Biochemist: The target is a globin domain-containing protein from Actinomadura: MMLVDPQKLKDNFALVAVNGVDVAEYFYADLFAREPQLRSLFPAGMSKQHEVLLGALSEIVSTVDDQDELVPFLRDLGRRHHDFGVLDEHYAPVGASLIATLAYFTGPGWTEDLERDWRAAYGLVAKVMSDAATELVS

The starting binder is a nanobody, numbered sequentially along its chain: EVQLVESGGGLVQPGRSLTLSCAASGFTVRSAASGWYRQAPGKQRELVAAIFYGVTGYADSVKGRFTISRDNAKNSIYLQMNSLRPEDTALYYCARKIRVRGELVTVWGQGTQVTVSS

Folding the sequences together gives this model.
């Protein structure tokens, strides 16, 4: 059993996403404040990265309850991040920044249960991505 | 310039259905997070449904009865409202938040009235 209530995550994400690119801007500002050294992995202009992030999150969330679609996507994404220079140690601060961003835009509706569910979902996502980066033989 | 025009509201009996439409110009609905909001007299405006790429989400008060959808060819979003109740009576808006010089600003249409009454 990977997730208890996938629809709750989908509802929260969609409602947060009405804030548009502000979500991605907040995420990266928070991430780079936590881990300034990560900034060098990204280009000076971030507008494409904002769109790519939101698109990837949409894909992950839309398939979060369909592992046959989700897992191959995450494995490819993890391999690409490894080639890009992302290390295993970067997944924790990325997760922290993502959770903080969701909480910020959700506001008073943010609950301990919702945070726990998002942390569990992120943990599974990060595990699949990092495993693909280190396990693949081809 | 961003414009949003709602239509499809009206007076209906409880238990009936309506479809609201929101025609957008000045941006593409495919890549933009969009939402349906409603405001009943004397109440705060609430977000009831949202769509972004392949993800849709709903407020608890409408979950299972309302469905948001998008038609990229017509640059429009829709709200299918089934099993309407008197408490769904409200002015319905589609809206999008944009950033102008660092400030988050919401662009609203004029709204379309839905009245559910015996």
């Amino acid at each position: 059993m990977m997730l208890v209530d996938p629809q709750k995550l989908k509802d929260n994400f969609a409602l947060v996403a009405v804030n548009g690119v502000d979500v991605a801007e907040y995420f990266y500002a928070d991430l780079f404040a936590r881990e300034p050294q990560l900034r060098s992995l990204f280009p000076a202009g971030m507008s494409k990265q904002h769109e790519v992030l939101l698109g990837a999150l949409s894909e992950i969330v839309s398939t979060v309850d369909d592992q046959d679609e989700l897992v191959p996507f995450l494995r490819d994404l993890g391999r690409r991040h490894h080639d890009f220079g992302v290390l295993d140690e970067h997944y924790a601060p990325v997760g922290a920044s993502l959770i903080a961003t969701l909480a910020y835009f959700t506001g008073p509706g943010w609950t301990e249960d919702l945070e726990r569910d998002w942390r569990a979902a992120y943990g599974l996502v990060a595990k699949v991505m990092s495993d693909a980066a280190t396990e693949l033989v081809s | 310039e961003v414009q949003l025009v709602e239509s499809g509201g009206g007076l209906v009996q409880p238990g009936r259905s309506l479809t609201l439409s929101c025609a957008a110009s000045g941006f593409t609905v495919r890549s933009a997070a969009s939402g349906w909001y409603r405001q009943a007299p004397g109440k705060q405006r609430e977000l009831v449904a949202a769509i972004f790429y392949g993800v849709t989400g709903y407020a608890d008060s409408v979950k299972g009865r309302f469905t948001i959808s998008r038609d990229n060819a017509k640059n429009s979003i829709y709200l299918q409202m089934n099993s309407l109740r008197p408490e769904d009576t409200a002015l319905y808006y589609c809206a999008r938040k944009i950033r102008v010089r660092g400030e988050l600003v919401t662009v609203w249409g004029q709204g379309t009235q839905v009245t559910v009454s015996s």

Structural biologist: None of these binders has been made or assayed, so every structure and binding effect is a prediction.

Biochemist: What does A50W do in the binder's CDR2?

Structural biologist: It is expected to hurt badly. A50 rests against the target's A14 and L15, and with tryptophan there is no reliable model of the complex. The large ring probably has no room against that helix.

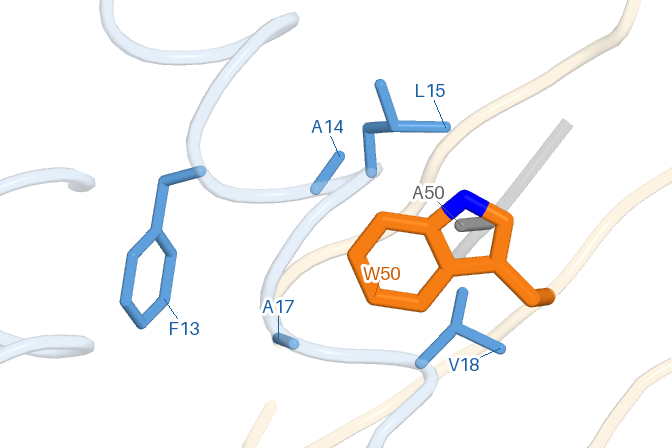
The A50W swap, with the old side chain gray, the new one orange and target residues, including A14 and L15, blue. In every panel, a dashed line is a polar contact in that particular model; the text counts only contacts that most of the models share.

Biochemist: And V55S, in the same loop?

Structural biologist: Predicted affinity is far lower. V55 nestles among the target's K10, F13, A14, S58, V61 and S62, while the serine mutant cannot be placed with confidence. A small polar group presumably fills that partly greasy hollow poorly.

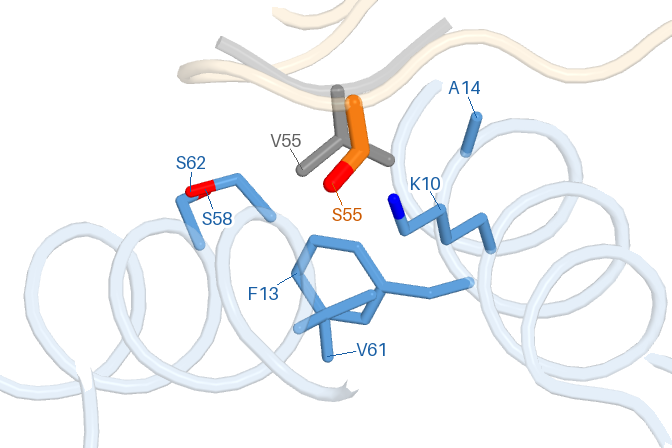
V55S laid onto the earlier design's pose, near target K10, F13, S58 and V61.

Biochemist: What about K97L in CDR3?

Structural biologist: That is expected to hurt a great deal. K97 lies against the target's N19 and hydrogen-bonds to it. Leucine gives no dependable pose, perhaps because a branched hydrocarbon suits this polar spot poorly.

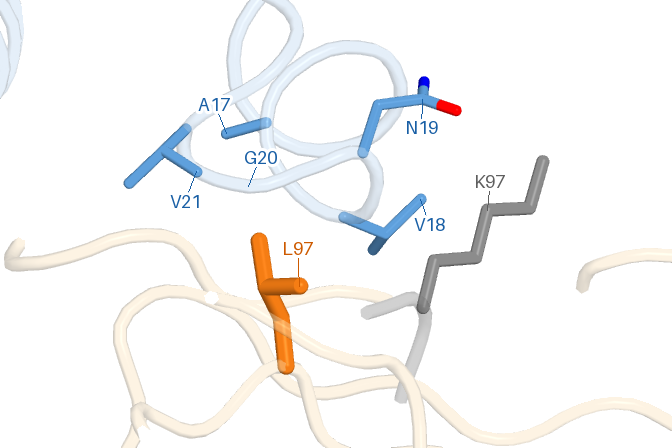
K97L laid onto the earlier design's pose, near target V18 and N19.

Biochemist: How does A50K fare?

Structural biologist: Its predicted affinity is much lower. Alanine's fit against target A14 and L15 gives way to an uncertain binding mode. Lysine and tryptophan differ chemically but are both large, which suggests that space is the limit.

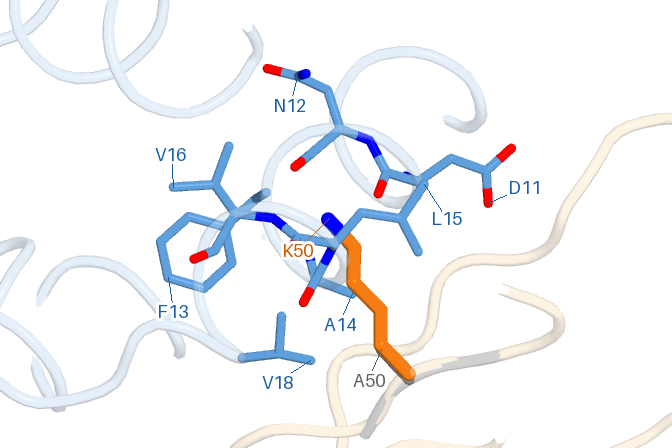
A50K laid onto the earlier design's pose, near target D11, A14 and L15.

Biochemist: What happens with F52L in CDR2?

Structural biologist: Predicted affinity drops sharply. F52 covers the target's F13, A17 and L54, and the mutant has no convincing placement. Leucine is also hydrophobic, so the ring's reach and flat shape may be what matters.

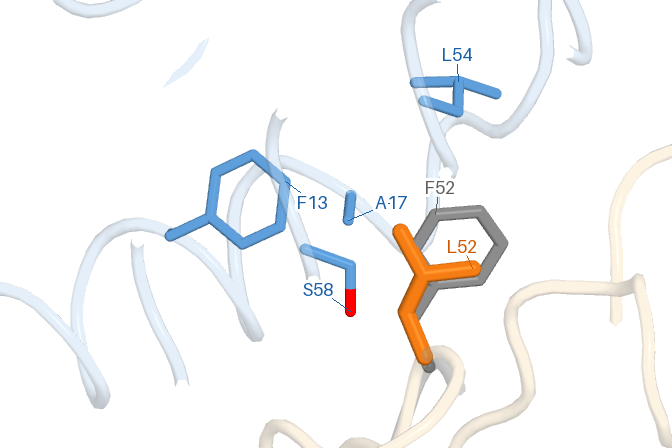
F52L with target F13, A17, L54 and S58.

Biochemist: And next door, Y53R?

Structural biologist: This swap is expected to help greatly, and the mutant becomes the working design. Arginine lies against target G55 and S58, just as tyrosine does. Elsewhere, binder F52 gains contact with target S58, while V55 loses target A14 and K97 loses its hydrogen bond to target N19. A flexible polar chain may let the loop settle better, but these shifts don't clearly explain so large a gain.

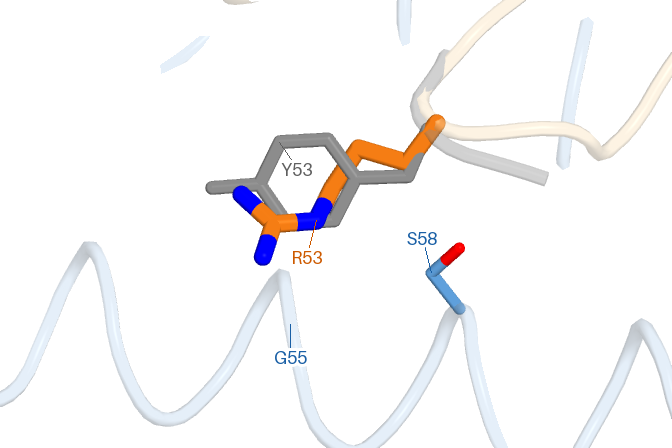
Y53R with target G55 and S58.

Biochemist: On that background, what does K97W do?

Structural biologist: Predicted affinity is far lower. In the working design, K97 touches target N19 and forms a salt bridge with D22. With tryptophan the pose is unreliable. As with leucine, I suspect hydrophobic bulk is unwelcome beside those polar residues.

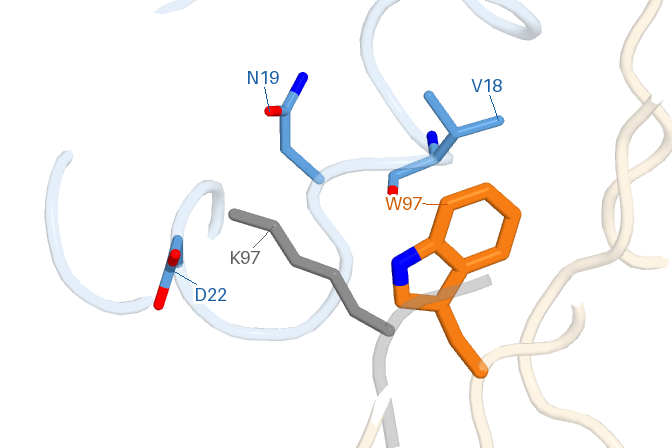
K97W with target V18, N19 and D22.

Biochemist: What about R53L?

Structural biologist: It is expected to hurt severely. Arginine's contacts with target G55 and S58 have no trustworthy counterpart in the mutant. Leucine is shorter, branched and nonpolar, which may be a poor match for a surface of backbone and serine hydroxyl.

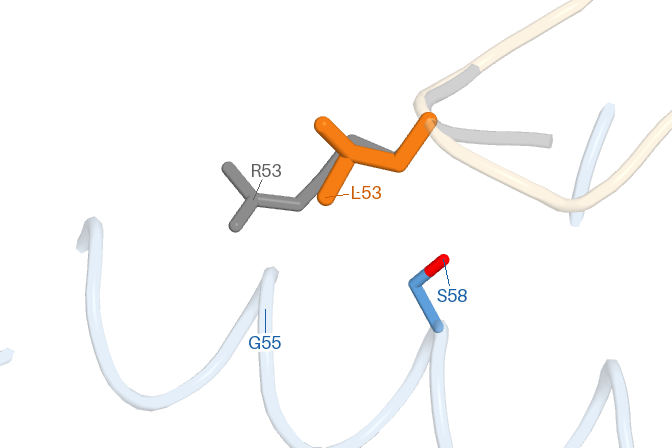
R53L with target G55 and S58.

Biochemist: How about L104R in CDR3?

Structural biologist: Predicted affinity is higher, and the swap joins Y53R in the working design. Leucine leans on the target's V21, whereas arginine makes salt bridges with D22 and E25. Matching that acidic stretch of helix with a positive charge is the likely benefit.

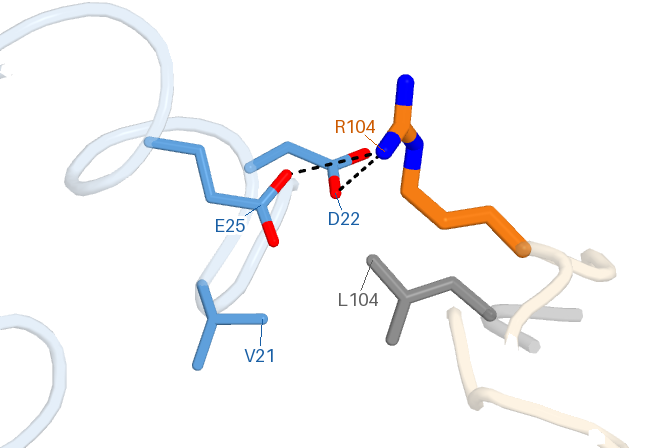
L104R with target V21, D22 and E25.

Biochemist: What does G57V do in CDR2?

Structural biologist: It lowers predicted affinity steeply. G57 only grazes target K10, D11, A14 and L15, yet valine leaves the complex without a credible arrangement. Glycine may allow a close approach or a backbone shape that valine cannot.

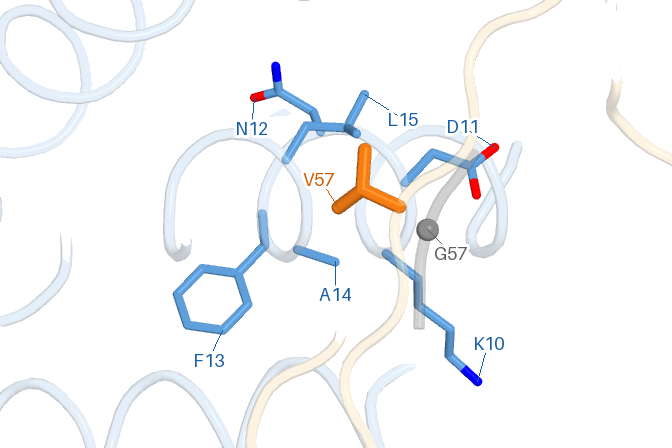
G57V laid onto the earlier design's pose, near target K10, D11, A14 and L15.

Biochemist: And S34I in CDR1?

Structural biologist: That is expected to help, so the working design now carries it too. Serine and isoleucine both merely brush target V18, and the binder's A33 loses its contact with that residue. The contacts don't explain the gain, though an effect on the nanobody's own packing is possible.

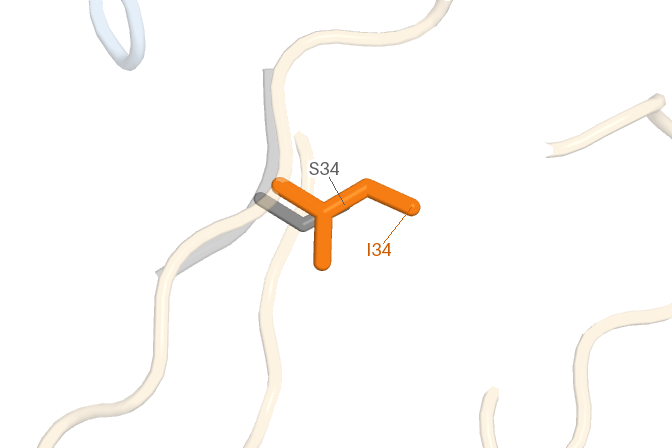
S34I, with no target residue close enough to be drawn.

Biochemist: What comes of V55I?

Structural biologist: Predicted affinity is lower, so valine stays. Isoleucine meets the same target residues, K10, F13, S58, V61 and S62, but binder R53 loses touch with target G55. The extra carbon may nudge the loop outward. Taken with the serine mutant, this suggests a hollow about the size of valine.

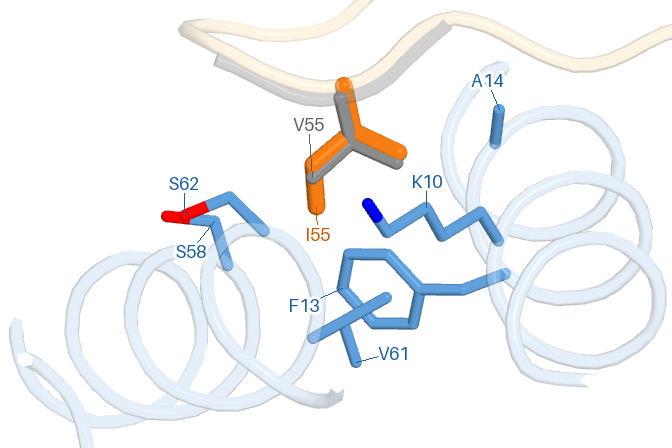
V55I with target K10, F13, S58, V61 and S62.

Biochemist: How does R53Q compare?

Structural biologist: Predicted affinity is about the same, and arginine is retained. Arginine contacts target G55 and S58, while glutamine sits against S58 and hydrogen-bonds to it. Binder K97 also loses its salt bridge to target D22. Since tyrosine and leucine fare much worse, position 53 seems to favor a flexible polar chain, charged or not.

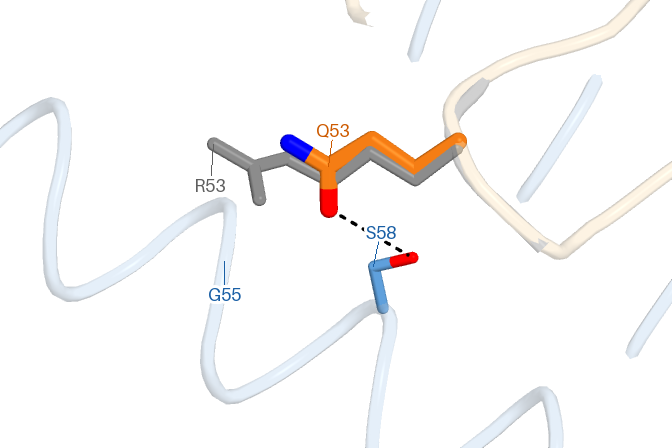
R53Q with target G55 and S58.

Biochemist: And T56E in CDR2?

Structural biologist: It is expected to make little difference, so threonine remains. Both side chains only skim target Q7, K10, D11 and A14, probably too loosely for the new charge to matter.

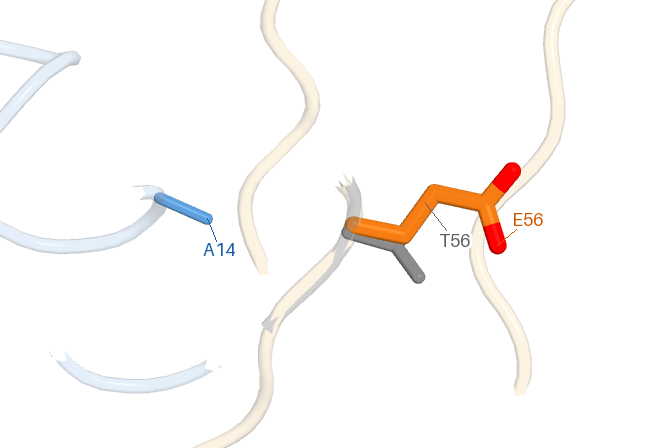
T56E with target A14.

Biochemist: What about G35H in CDR1?

Structural biologist: That swap is expected to hurt considerably. G35 has only a glancing contact with target V18, and the histidine mutant finds no well-defined pose. The ring may crowd the interface or the nanobody's own neighboring side chains.

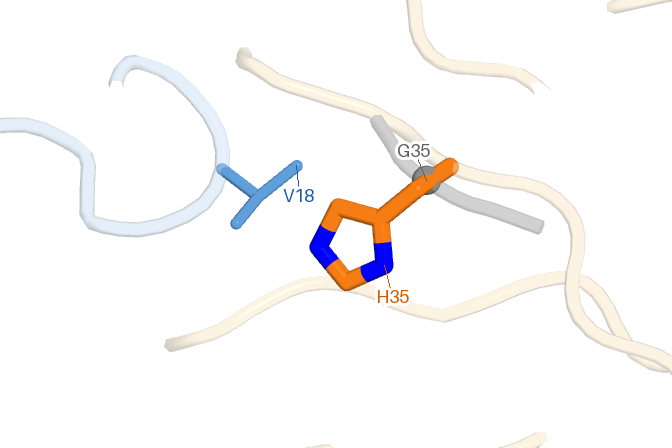
G35H with target V18.

Biochemist: What does R99D do in CDR3?

Structural biologist: Predicted affinity hardly moves, and the working design keeps arginine. The salt bridge to target E25 disappears, and aspartate makes no lasting contact, while binder R104 gains one with target V21. That gain may compensate, or the bridge may add little with R104 already beside the acidic patch.

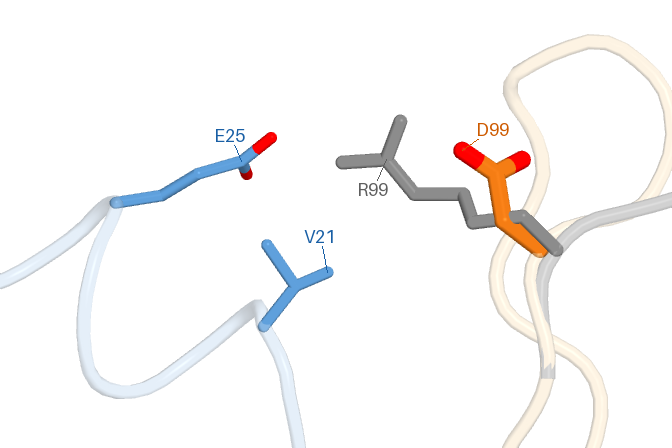
R99D with target V21 and E25.

Biochemist: And K97S?

Structural biologist: Predicted affinity is essentially unchanged, so lysine stays. Serine trades the contact with target N19 and the salt bridge with D22 for a hydrogen bond to the backbone of target V18. Binder R104 also loses its bridge to target E25. Set against leucine and tryptophan, this suggests that polarity matters more than charge at position 97.

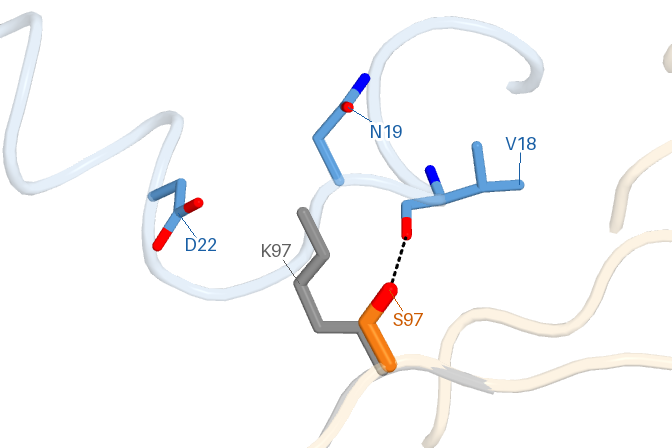
K97S with target V18, N19 and D22.

Biochemist: Which design comes out best overall?

Structural biologist: The one carrying S34I, Y53R and L104R, with a confidently modelled interface and far higher predicted affinity than the start: EVQLVESGGGLVQPGRSLTLSCAASGFTVRSAAIGWYRQAPGKQRELVAAIFRGVTGYADSVKGRFTISRDNAKNSIYLQMNSLRPEDTALYYCARKIRVRGERVTVWGQGTQVTVSS

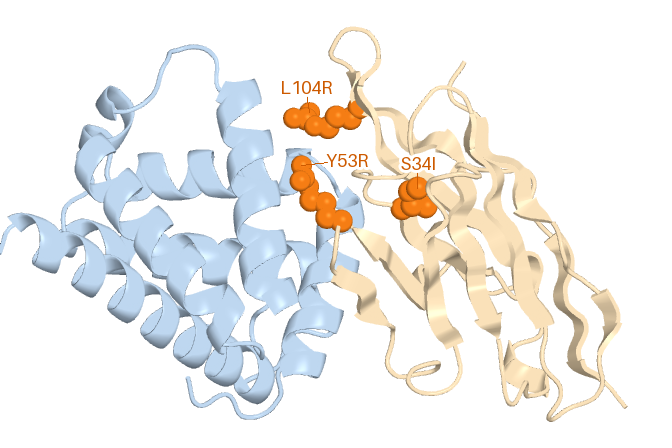
The final complex, with the target pale blue, the binder pale orange and the side chains that differ from the start as orange spheres.

Biochemist: So what does this target want from a binder?

Structural biologist: The predictions favor a close fit of CDR2 against its helices. That means a small alanine at binder position 50 against target A14 and L15, an aromatic ring at 52 over target F13, A17 and L54, and valine at 55 in the hollow by target F13 and V61. Position 53 does best with a flexible polar residue, arginine or glutamine, beside target S58. Binder L47 also contacts target L15 and V18, and binder Y58 and K63 engage target D11, though no mutant probes those three binder positions.

In CDR3, the predictions favor arginine at 104, facing target D22 and E25, and a polar residue such as lysine or serine at 97. In CDR1, isoleucine is preferred to serine at 34 for unclear reasons. Binder positions 56 and 99 each tolerate an acidic swap. The changes to avoid, all expected to hurt, are added bulk at 35, 50 or 57, serine or isoleucine at 55, leucine at 52, leucine or tyrosine at 53, and large hydrophobic side chains at 97.